Designing a minibinder against a toxin-antitoxin translational repressor

How does a small helical protein grip a surface crowded with positive charge? The target is the cytotoxic translational repressor of a toxin-antitoxin stability system from unclassified Opitutaceae. At this site, arginines and lysines surround a helical patch of alanine, tyrosine and leucine, so a binder must accommodate both charged and nonpolar groups.

Target sequence: MSGKHPAYTVRARAQVYAFMQTLGLEDARKLKRAIKGLADGRGNIHALSEPLDGFYRLRQGGYRVVFWYRSGKIIECVFAERRSVIYELLQGEILARLRTGET

Starting binder, 77 residues: NLKKLIYKINKIAKKLFEPADKAEEISEELEKKYGKDSEIAIKALELLDEAFAFVDQAWDLYFYLHDLYEEEEKKKQ

Backbone model:
């Protein structure tokens, strides 16, 4: 029998890696592992509400990763930040990054 | 030396987003032109998947080497 395939391929955008680079190595390792676990539907996941309908957050320790489901069974992580960041700033950062997206 | 190699892989990992983003642009154009189920579009998606796999592997190596460096520095105290 051919090997088991994960439900999704997980992809991360540049800001997520840049954010992990600012962390202590143990925290970066844990966050990377949590992100990879999304491929199998694992993690502390919450759907976001307006204006970020269609996006989800993964919570790991003191951090949040915002992601969405793309066609082709792809999970794309678009933004990572500390949980202490106020929600208005999070919305602004995510919306700014989405403006390069499409309709 | 390990510290120098960490610097080099960090630079590579950051630069790899340029060709990966371009591969995504090409894939989207080809899907639009030929359809998602066309052989052309499928080939483009294969390239795109490999491009982002390379990005992820480069960052994985960066974090691995940095962790190794930190462990070696702890042994010197």

All structures and binding outcomes here are computed predictions, and none has been measured. Each candidate makes one or more replacements in the binder and is compared with the best design so far.

1. What does Asn10→His do in the binder's first helix? Result: It is strongly favored by the calculation and is carried forward. Asn10 hydrogen-bonds to target Gln21, whereas His10 has no steady partner, and the whole binder shifts. Binder Phe17 gains contact with target Ala18, and binder Glu24 settles against target Arg13 and hydrogen-bonds to the backbone of Ala14. Salt bridges to target Arg70 are lost, as is binder Phe52's contact with target Arg11. The benefit probably comes from this new seating.

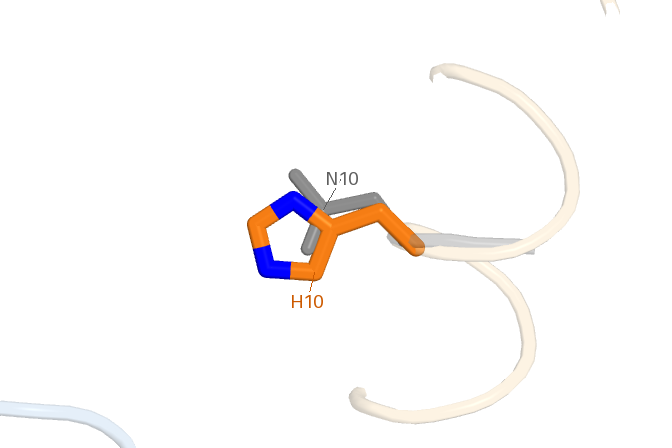
Asn10→His, with the old binder overlaid on the new pose and no target residue near enough to draw; close-ups show old side chains in gray, new ones in orange and target residues in blue. Dashes in these pictures mark polar contacts in a single prediction; a bond that most other predictions lack is treated as absent in the text.

2. How does Phe52→Met + His66→Asn + Asp67→Glu fare in the second helix? Result: The calculation strongly disfavors it and cannot place the binder reliably. Beforehand, Phe52 rests on target Arg13, Ala14 and Tyr17, His66 lies against target Leu25, and Asp67 pairs with target Arg29 and Arg33. Removing two rings may weaken the packing at separate places, but no single replacement can be blamed.

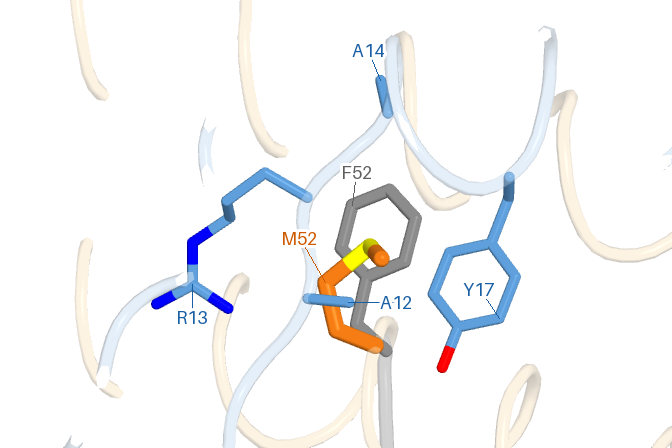
Phe52→Met, overlaid on the earlier pose beside target Ala12, Arg13, Ala14 and Tyr17.

3. What about Asp60→Ser + Tyr62→Val? Result: This pair is strongly disfavored, with no dependable binding arrangement. Asp60 forms salt bridges with target Lys32 and Lys36, and Tyr62 covers target Leu25. Serine has no charge and valine has much less reach, so either loss could matter.

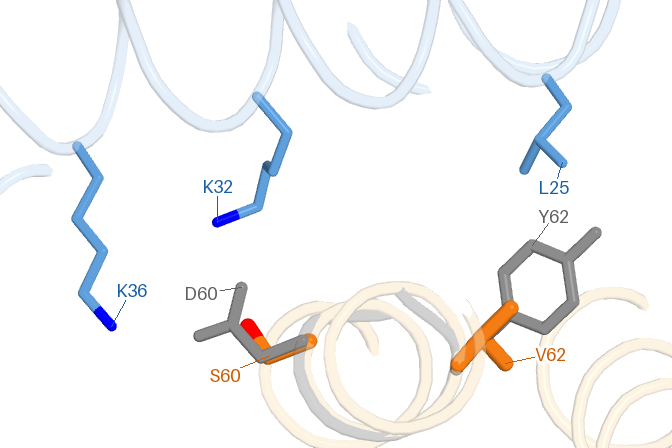
Asp60→Ser + Tyr62→Val, overlaid on the earlier pose near target Leu25, Lys32 and Lys36.

4. What follows from Phe17→Tyr + Leu48→Lys + Asp56→Ser? Result: The candidate is heavily disfavored, and its position on the target is uncertain. In the best design so far, Phe17 touches target Ala14, Tyr17 and Ala18, while Leu48 leans on target Arg13. Asp56 hydrogen-bonds to target Tyr17 and pairs with Lys32. A lysine beside an arginine, together with a lost acid, plausibly suits this positive surface poorly.

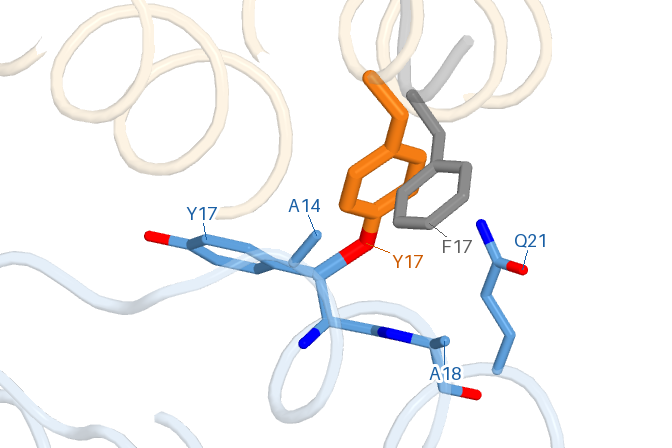
Phe17→Tyr beside target Ala14, Tyr17, Ala18 and Gln21.

5. How is Asp21→Lys + Glu28→Asp + Ala53→Gly judged? Result: The calculation favors it, and all three replacements are kept. Lys21 lies against target Ala14 as Asp21 does, and Gly53 gives up a marginal contact with target Arg11. Glu28 has no steady partner, but Asp28 forms a salt bridge with target Arg13. Binder Glu24 also pairs with that arginine, while binder Asp49 leaves it and nears target Glu76. Rearranged pairing around Arg13 may explain the gain, though the individual contributions are unknown.

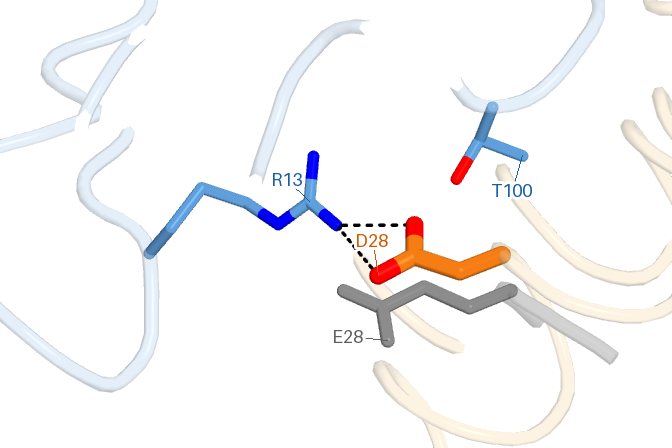
Glu28→Asp near target Arg13 and Thr100.

6. Does Tyr69→Lys make a difference? Result: The calculation is essentially indifferent, and Tyr69 stays. Neither side chain holds a steady contact with the target, which probably explains why such a large chemical change has so little effect.

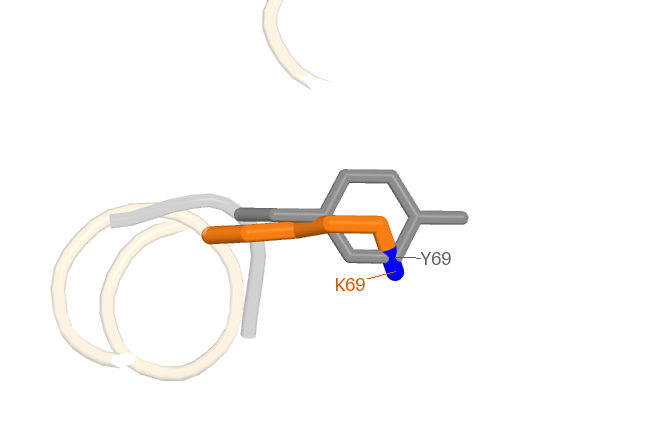
Tyr69→Lys, with no target residue close enough to show.

7. What happens with Glu24→Tyr + Val55→Lys? Result: It is strongly disfavored, and no reliable complex emerges. Glu24 nestles against target Arg13 and Ala14, pairs with Arg13 and Arg97, and accepts a hydrogen bond from the Ala14 backbone. Val55 touches the ring of target Tyr17. The candidate removes a well-connected acid and puts a charge at a nonpolar contact, and either could be costly.

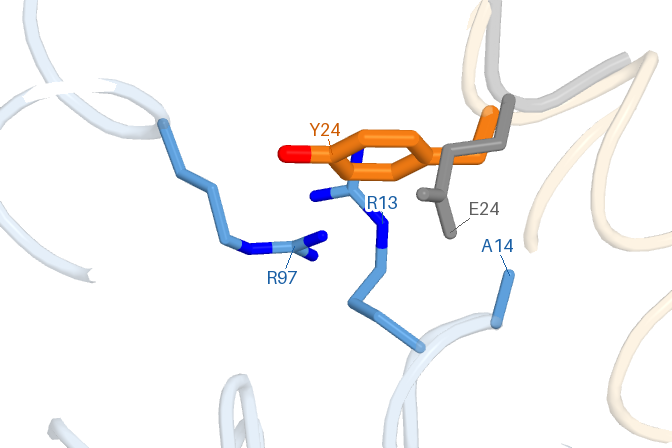
Glu24→Tyr, overlaid on the earlier pose near target Arg13, Ala14 and Arg97.

8. And Glu24→Arg on its own? Result: The calculation strongly disfavors it and again finds no trustworthy placement. Glutamate complements target Arg13 and Arg97, whereas arginine would repel them and cannot accept the backbone hydrogen bond. This position appears to need its acid.

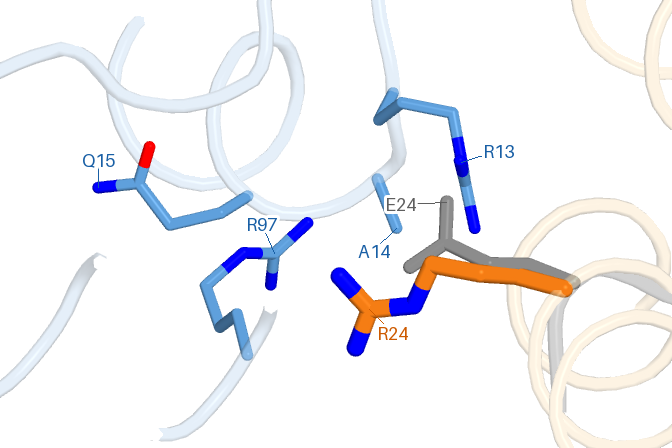
Glu24→Arg, overlaid on the earlier pose among target Arg13, Ala14, Gln15 and Arg97.

9. What is the effect of Phe17→Asn? Result: It is disfavored by the calculation. Asn17 hydrogen-bonds to the backbone of target Ala14 but gives up the phenyl ring's packing on target Ala14, Tyr17 and Ala18. Binder Lys14 gains contact with target Gln21, while binder Glu24 loses its packing on Ala14. The new hydrogen bond apparently cannot repay the lost nonpolar coverage.

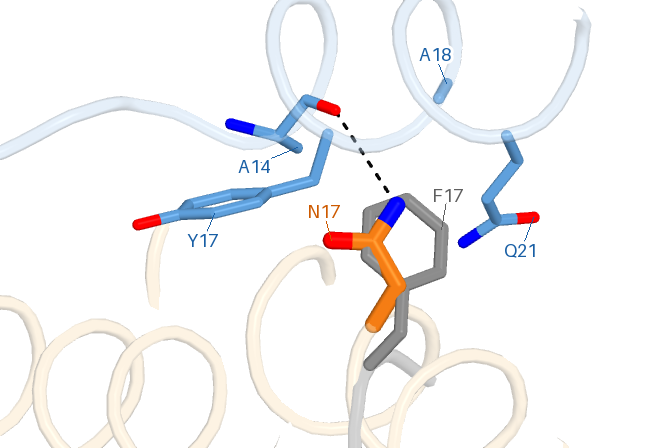
Phe17→Asn next to target Ala14, Tyr17, Ala18 and Gln21.

10. How does Asp28→Glu compare? Result: It comes out about level, so Asp28 remains. Both acids form a salt bridge with target Arg13 in this setting. Length seems unimportant here, which also cautions against crediting the gain in candidate 5 to Glu28→Asp alone.

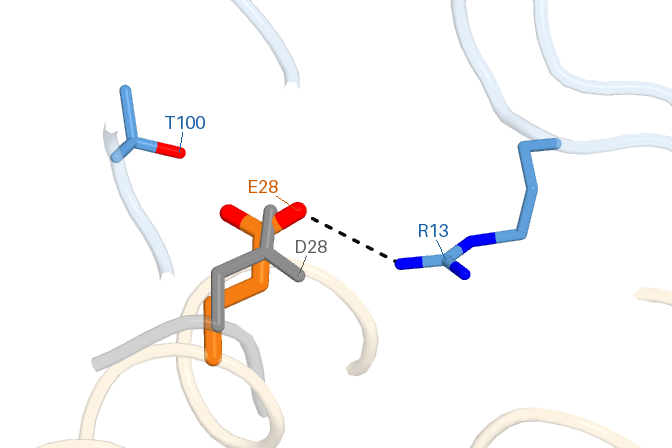
Asp28→Glu near target Arg13 and Thr100.

11. What comes of Leu48→Val + Asp49→Asn + His66→Glu? Result: The combination is strongly disfavored. The shorter Val48 no longer reaches target Arg13. Asn49 hydrogen-bonds to target Arg11 but lacks the salt bridge that Asp49 makes with Arg70, while Glu66 still touches target Leu25. Binder Leu45, Phe52 and Trp59 also lose packing on target Arg70, Arg13 and Tyr17, respectively, suggesting a general loosening along the second helix.

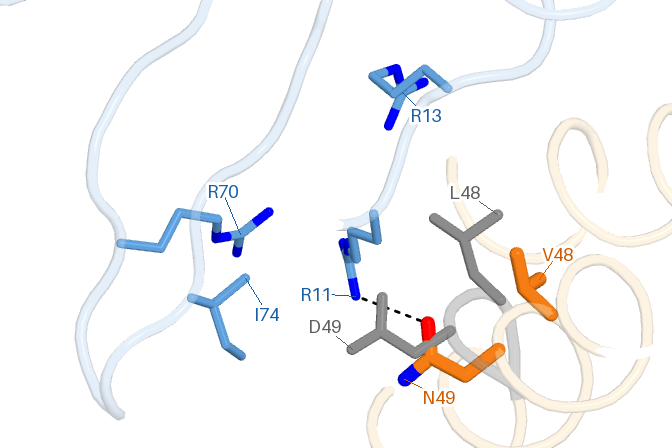
Leu48→Val + Asp49→Asn near target Arg11, Arg13, Arg70 and Ile74.

12. Where does Glu24→Asp + Leu45→Ile lead? Result: Though chemically modest, it is strongly disfavored by the calculation. Asp24 keeps the salt bridge to target Arg13 and the backbone hydrogen bond to Ala14, but loses the packing on both and the bridge to Arg97. Ile45 only grazes target Arg70, on which Leu45 rests, and binder Lys21 comes away from target Ala14. Reach and shape seem to matter at one or both positions.

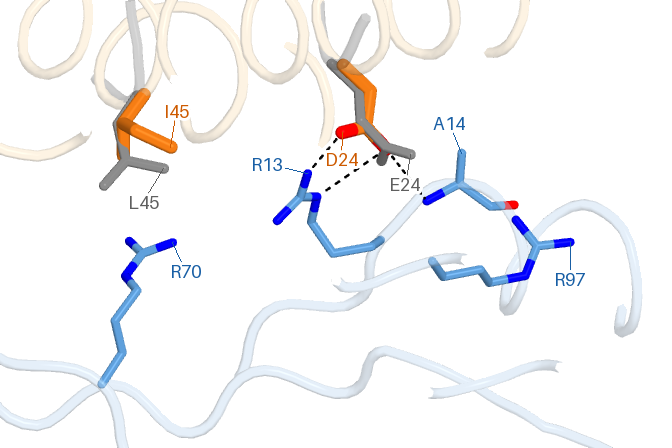
Glu24→Asp + Leu45→Ile with target Arg13, Ala14, Arg70 and Arg97.

13. What does Asp28→Phe + Phe52→Ile bring? Result: The calculation disfavors it. Phe28 lies against target Arg13 in place of a salt bridge, and Ile52 keeps target Ala14 and Tyr17 but misses Arg13. Binder Asp56 gains packing on target Tyr17, but binder Glu24 stops pairing with Arg13, and binder Leu45 and Leu48 lose their arginine contacts. Leaving Arg13 without its acidic partners is a plausible cause.

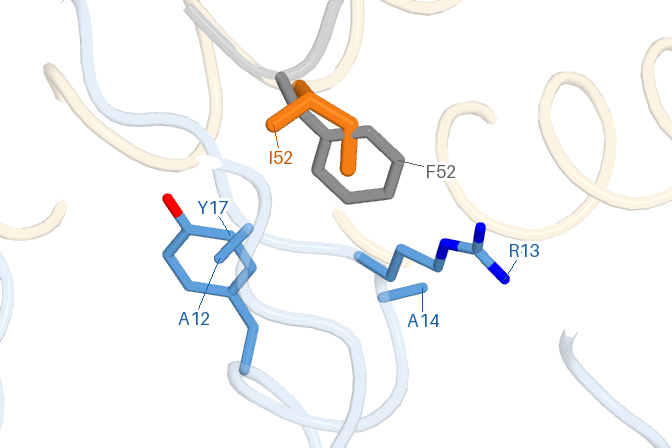
Phe52→Ile beside target Ala12, Arg13, Ala14 and Tyr17.

14. How is Phe63→Met received? Result: It is strongly disfavored. Phe63 spans target Leu25, Ala28, Arg29 and Lys32, whereas Met63 keeps the others but loses Leu25. A broad, rigid ring probably fills this space between the leucine and the long basic side chains better than a flexible chain does.

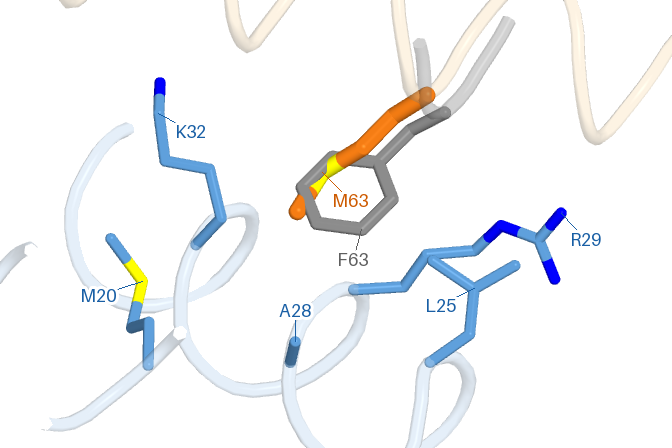
Phe63→Met among target Met20, Leu25, Ala28, Arg29 and Lys32.

15. What about Phe17→Tyr + Asp67→Glu? Result: The pair is neither favored nor disfavored, and is not adopted. Binder Tyr17 still lies on target Ala14 and Tyr17, though not Ala18, and Glu67 only brushes target Arg29, with which Asp67 forms a salt bridge. Unless opposing effects cancel, both replacements are tolerable, consistent with an aromatic ring being what counts at binder position 17.

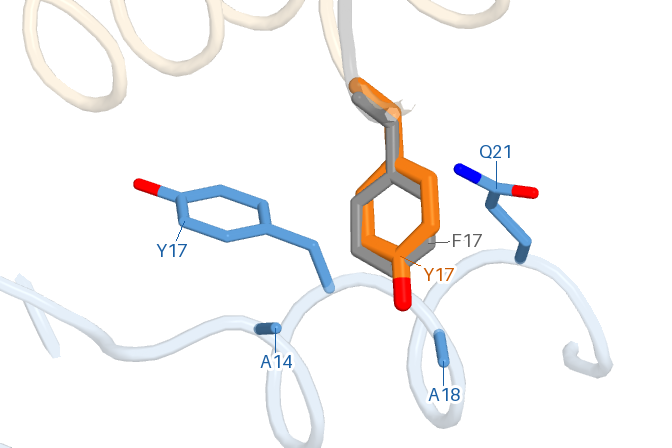
Phe17→Tyr alongside target Ala14, Tyr17, Ala18 and Gln21.

16. What does Asp49→Val do? Result: The calculation strongly disfavors it. Valine still touches target Arg11 and removes the like-charge encounter with Glu76, but it cannot form the salt bridge to Arg70. Binder Leu45 also loses target Arg70, and binder Leu48 and Phe52 lose target Arg13. Taken with candidate 11, this suggests that the acid anchors this stretch of helix.

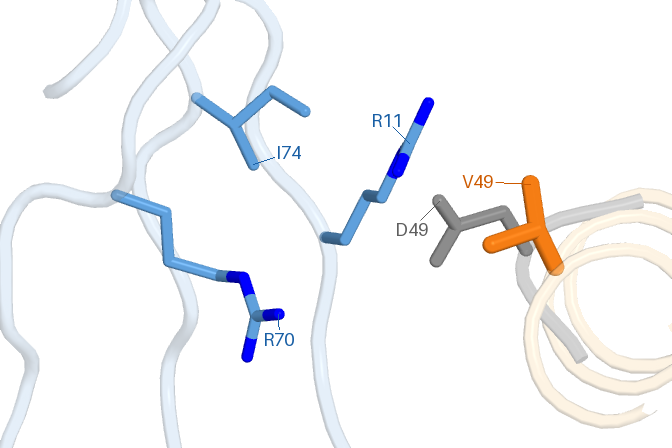
Asp49→Val near target Arg11, Arg70 and Ile74.

17. How does Phe52→Met + Asp56→Ser fare? Result: It is favored by the calculation, and both replacements are kept. Met52 preserves the packing on target Ala14 and Tyr17 but not Arg13, which binder Leu48 also leaves. Ser56 hydrogen-bonds to target Lys32, replacing Asp56's salt bridge to that lysine and hydrogen bond to Tyr17. Binder Asp49 gains a backbone hydrogen bond to target Arg11 and moves clear of Glu76, which may account for the gain. Each replacement also appears in a disfavored candidate (2 and 4), so accompanying changes evidently matter.

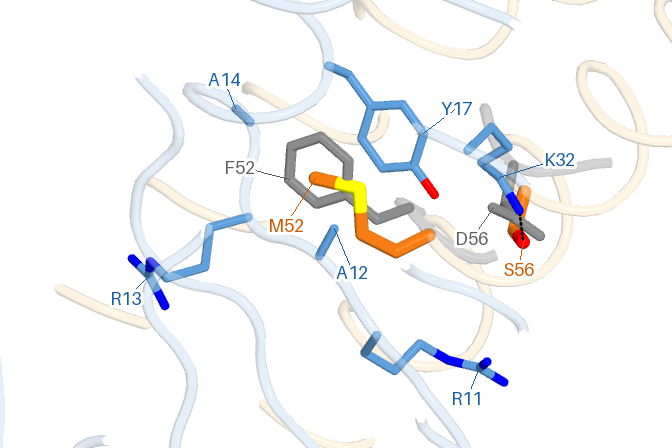
Phe52→Met + Asp56→Ser with target Arg11, Ala12, Arg13, Ala14, Tyr17 and Lys32.

The best design overall carries Asn10→His + Asp21→Lys + Glu28→Asp + Phe52→Met + Ala53→Gly + Asp56→Ser. The calculation strongly favors it over the start and places it on the target with confidence.

Final sequence: NLKKLIYKIHKIAKKLFEPAKKAEEISDELEKKYGKDSEIAIKALELLDEAMGFVSQAWDLYFYLHDLYEEEEKKKQ

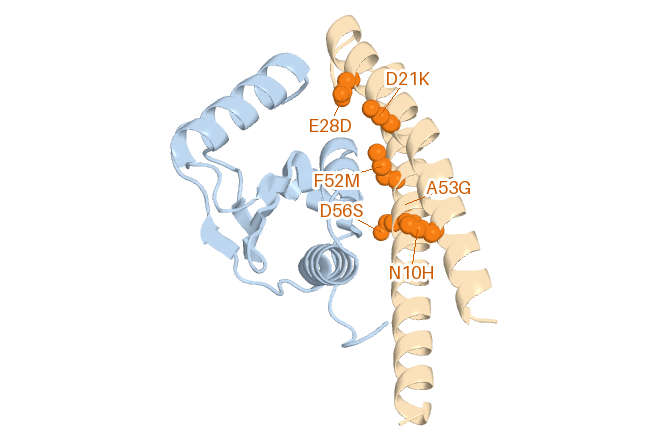
The final complex, with the target in pale blue, the binder in pale orange and side chains that differ from the start as orange spheres.

What, then, does this target want? The predictions favor well-placed acids facing its basic residues. The clearest cases are binder Glu24, at target Arg13 and the Ala14 backbone, and binder Asp49, at target Arg70. Either acid serves at binder position 28. Binder Asp60, Asp67 and Glu70 pair with the target's Lys32, Lys36, Arg29 and Arg33, although their separate worth is untested.

Between the charges, the predictions favor nonpolar coverage: an aromatic ring at binder position 17 over target Ala14 and Tyr17, and phenylalanine at 63 reaching target Leu25. Binder Met52, Val55 and Trp59 surround target Tyr17, binder Tyr62 and His66 cover target Leu25, and binder Leu45 rests on target Arg70. Histidine is preferred to asparagine at binder position 10, apparently through the overall pose, and serine at 56 is favored together with Met52.

The changes to avoid, according to the calculation, are reversing the charge at binder position 24, removing the acid at 49, and trading the ring at 17 for a small polar group or the ring at 63 for methionine.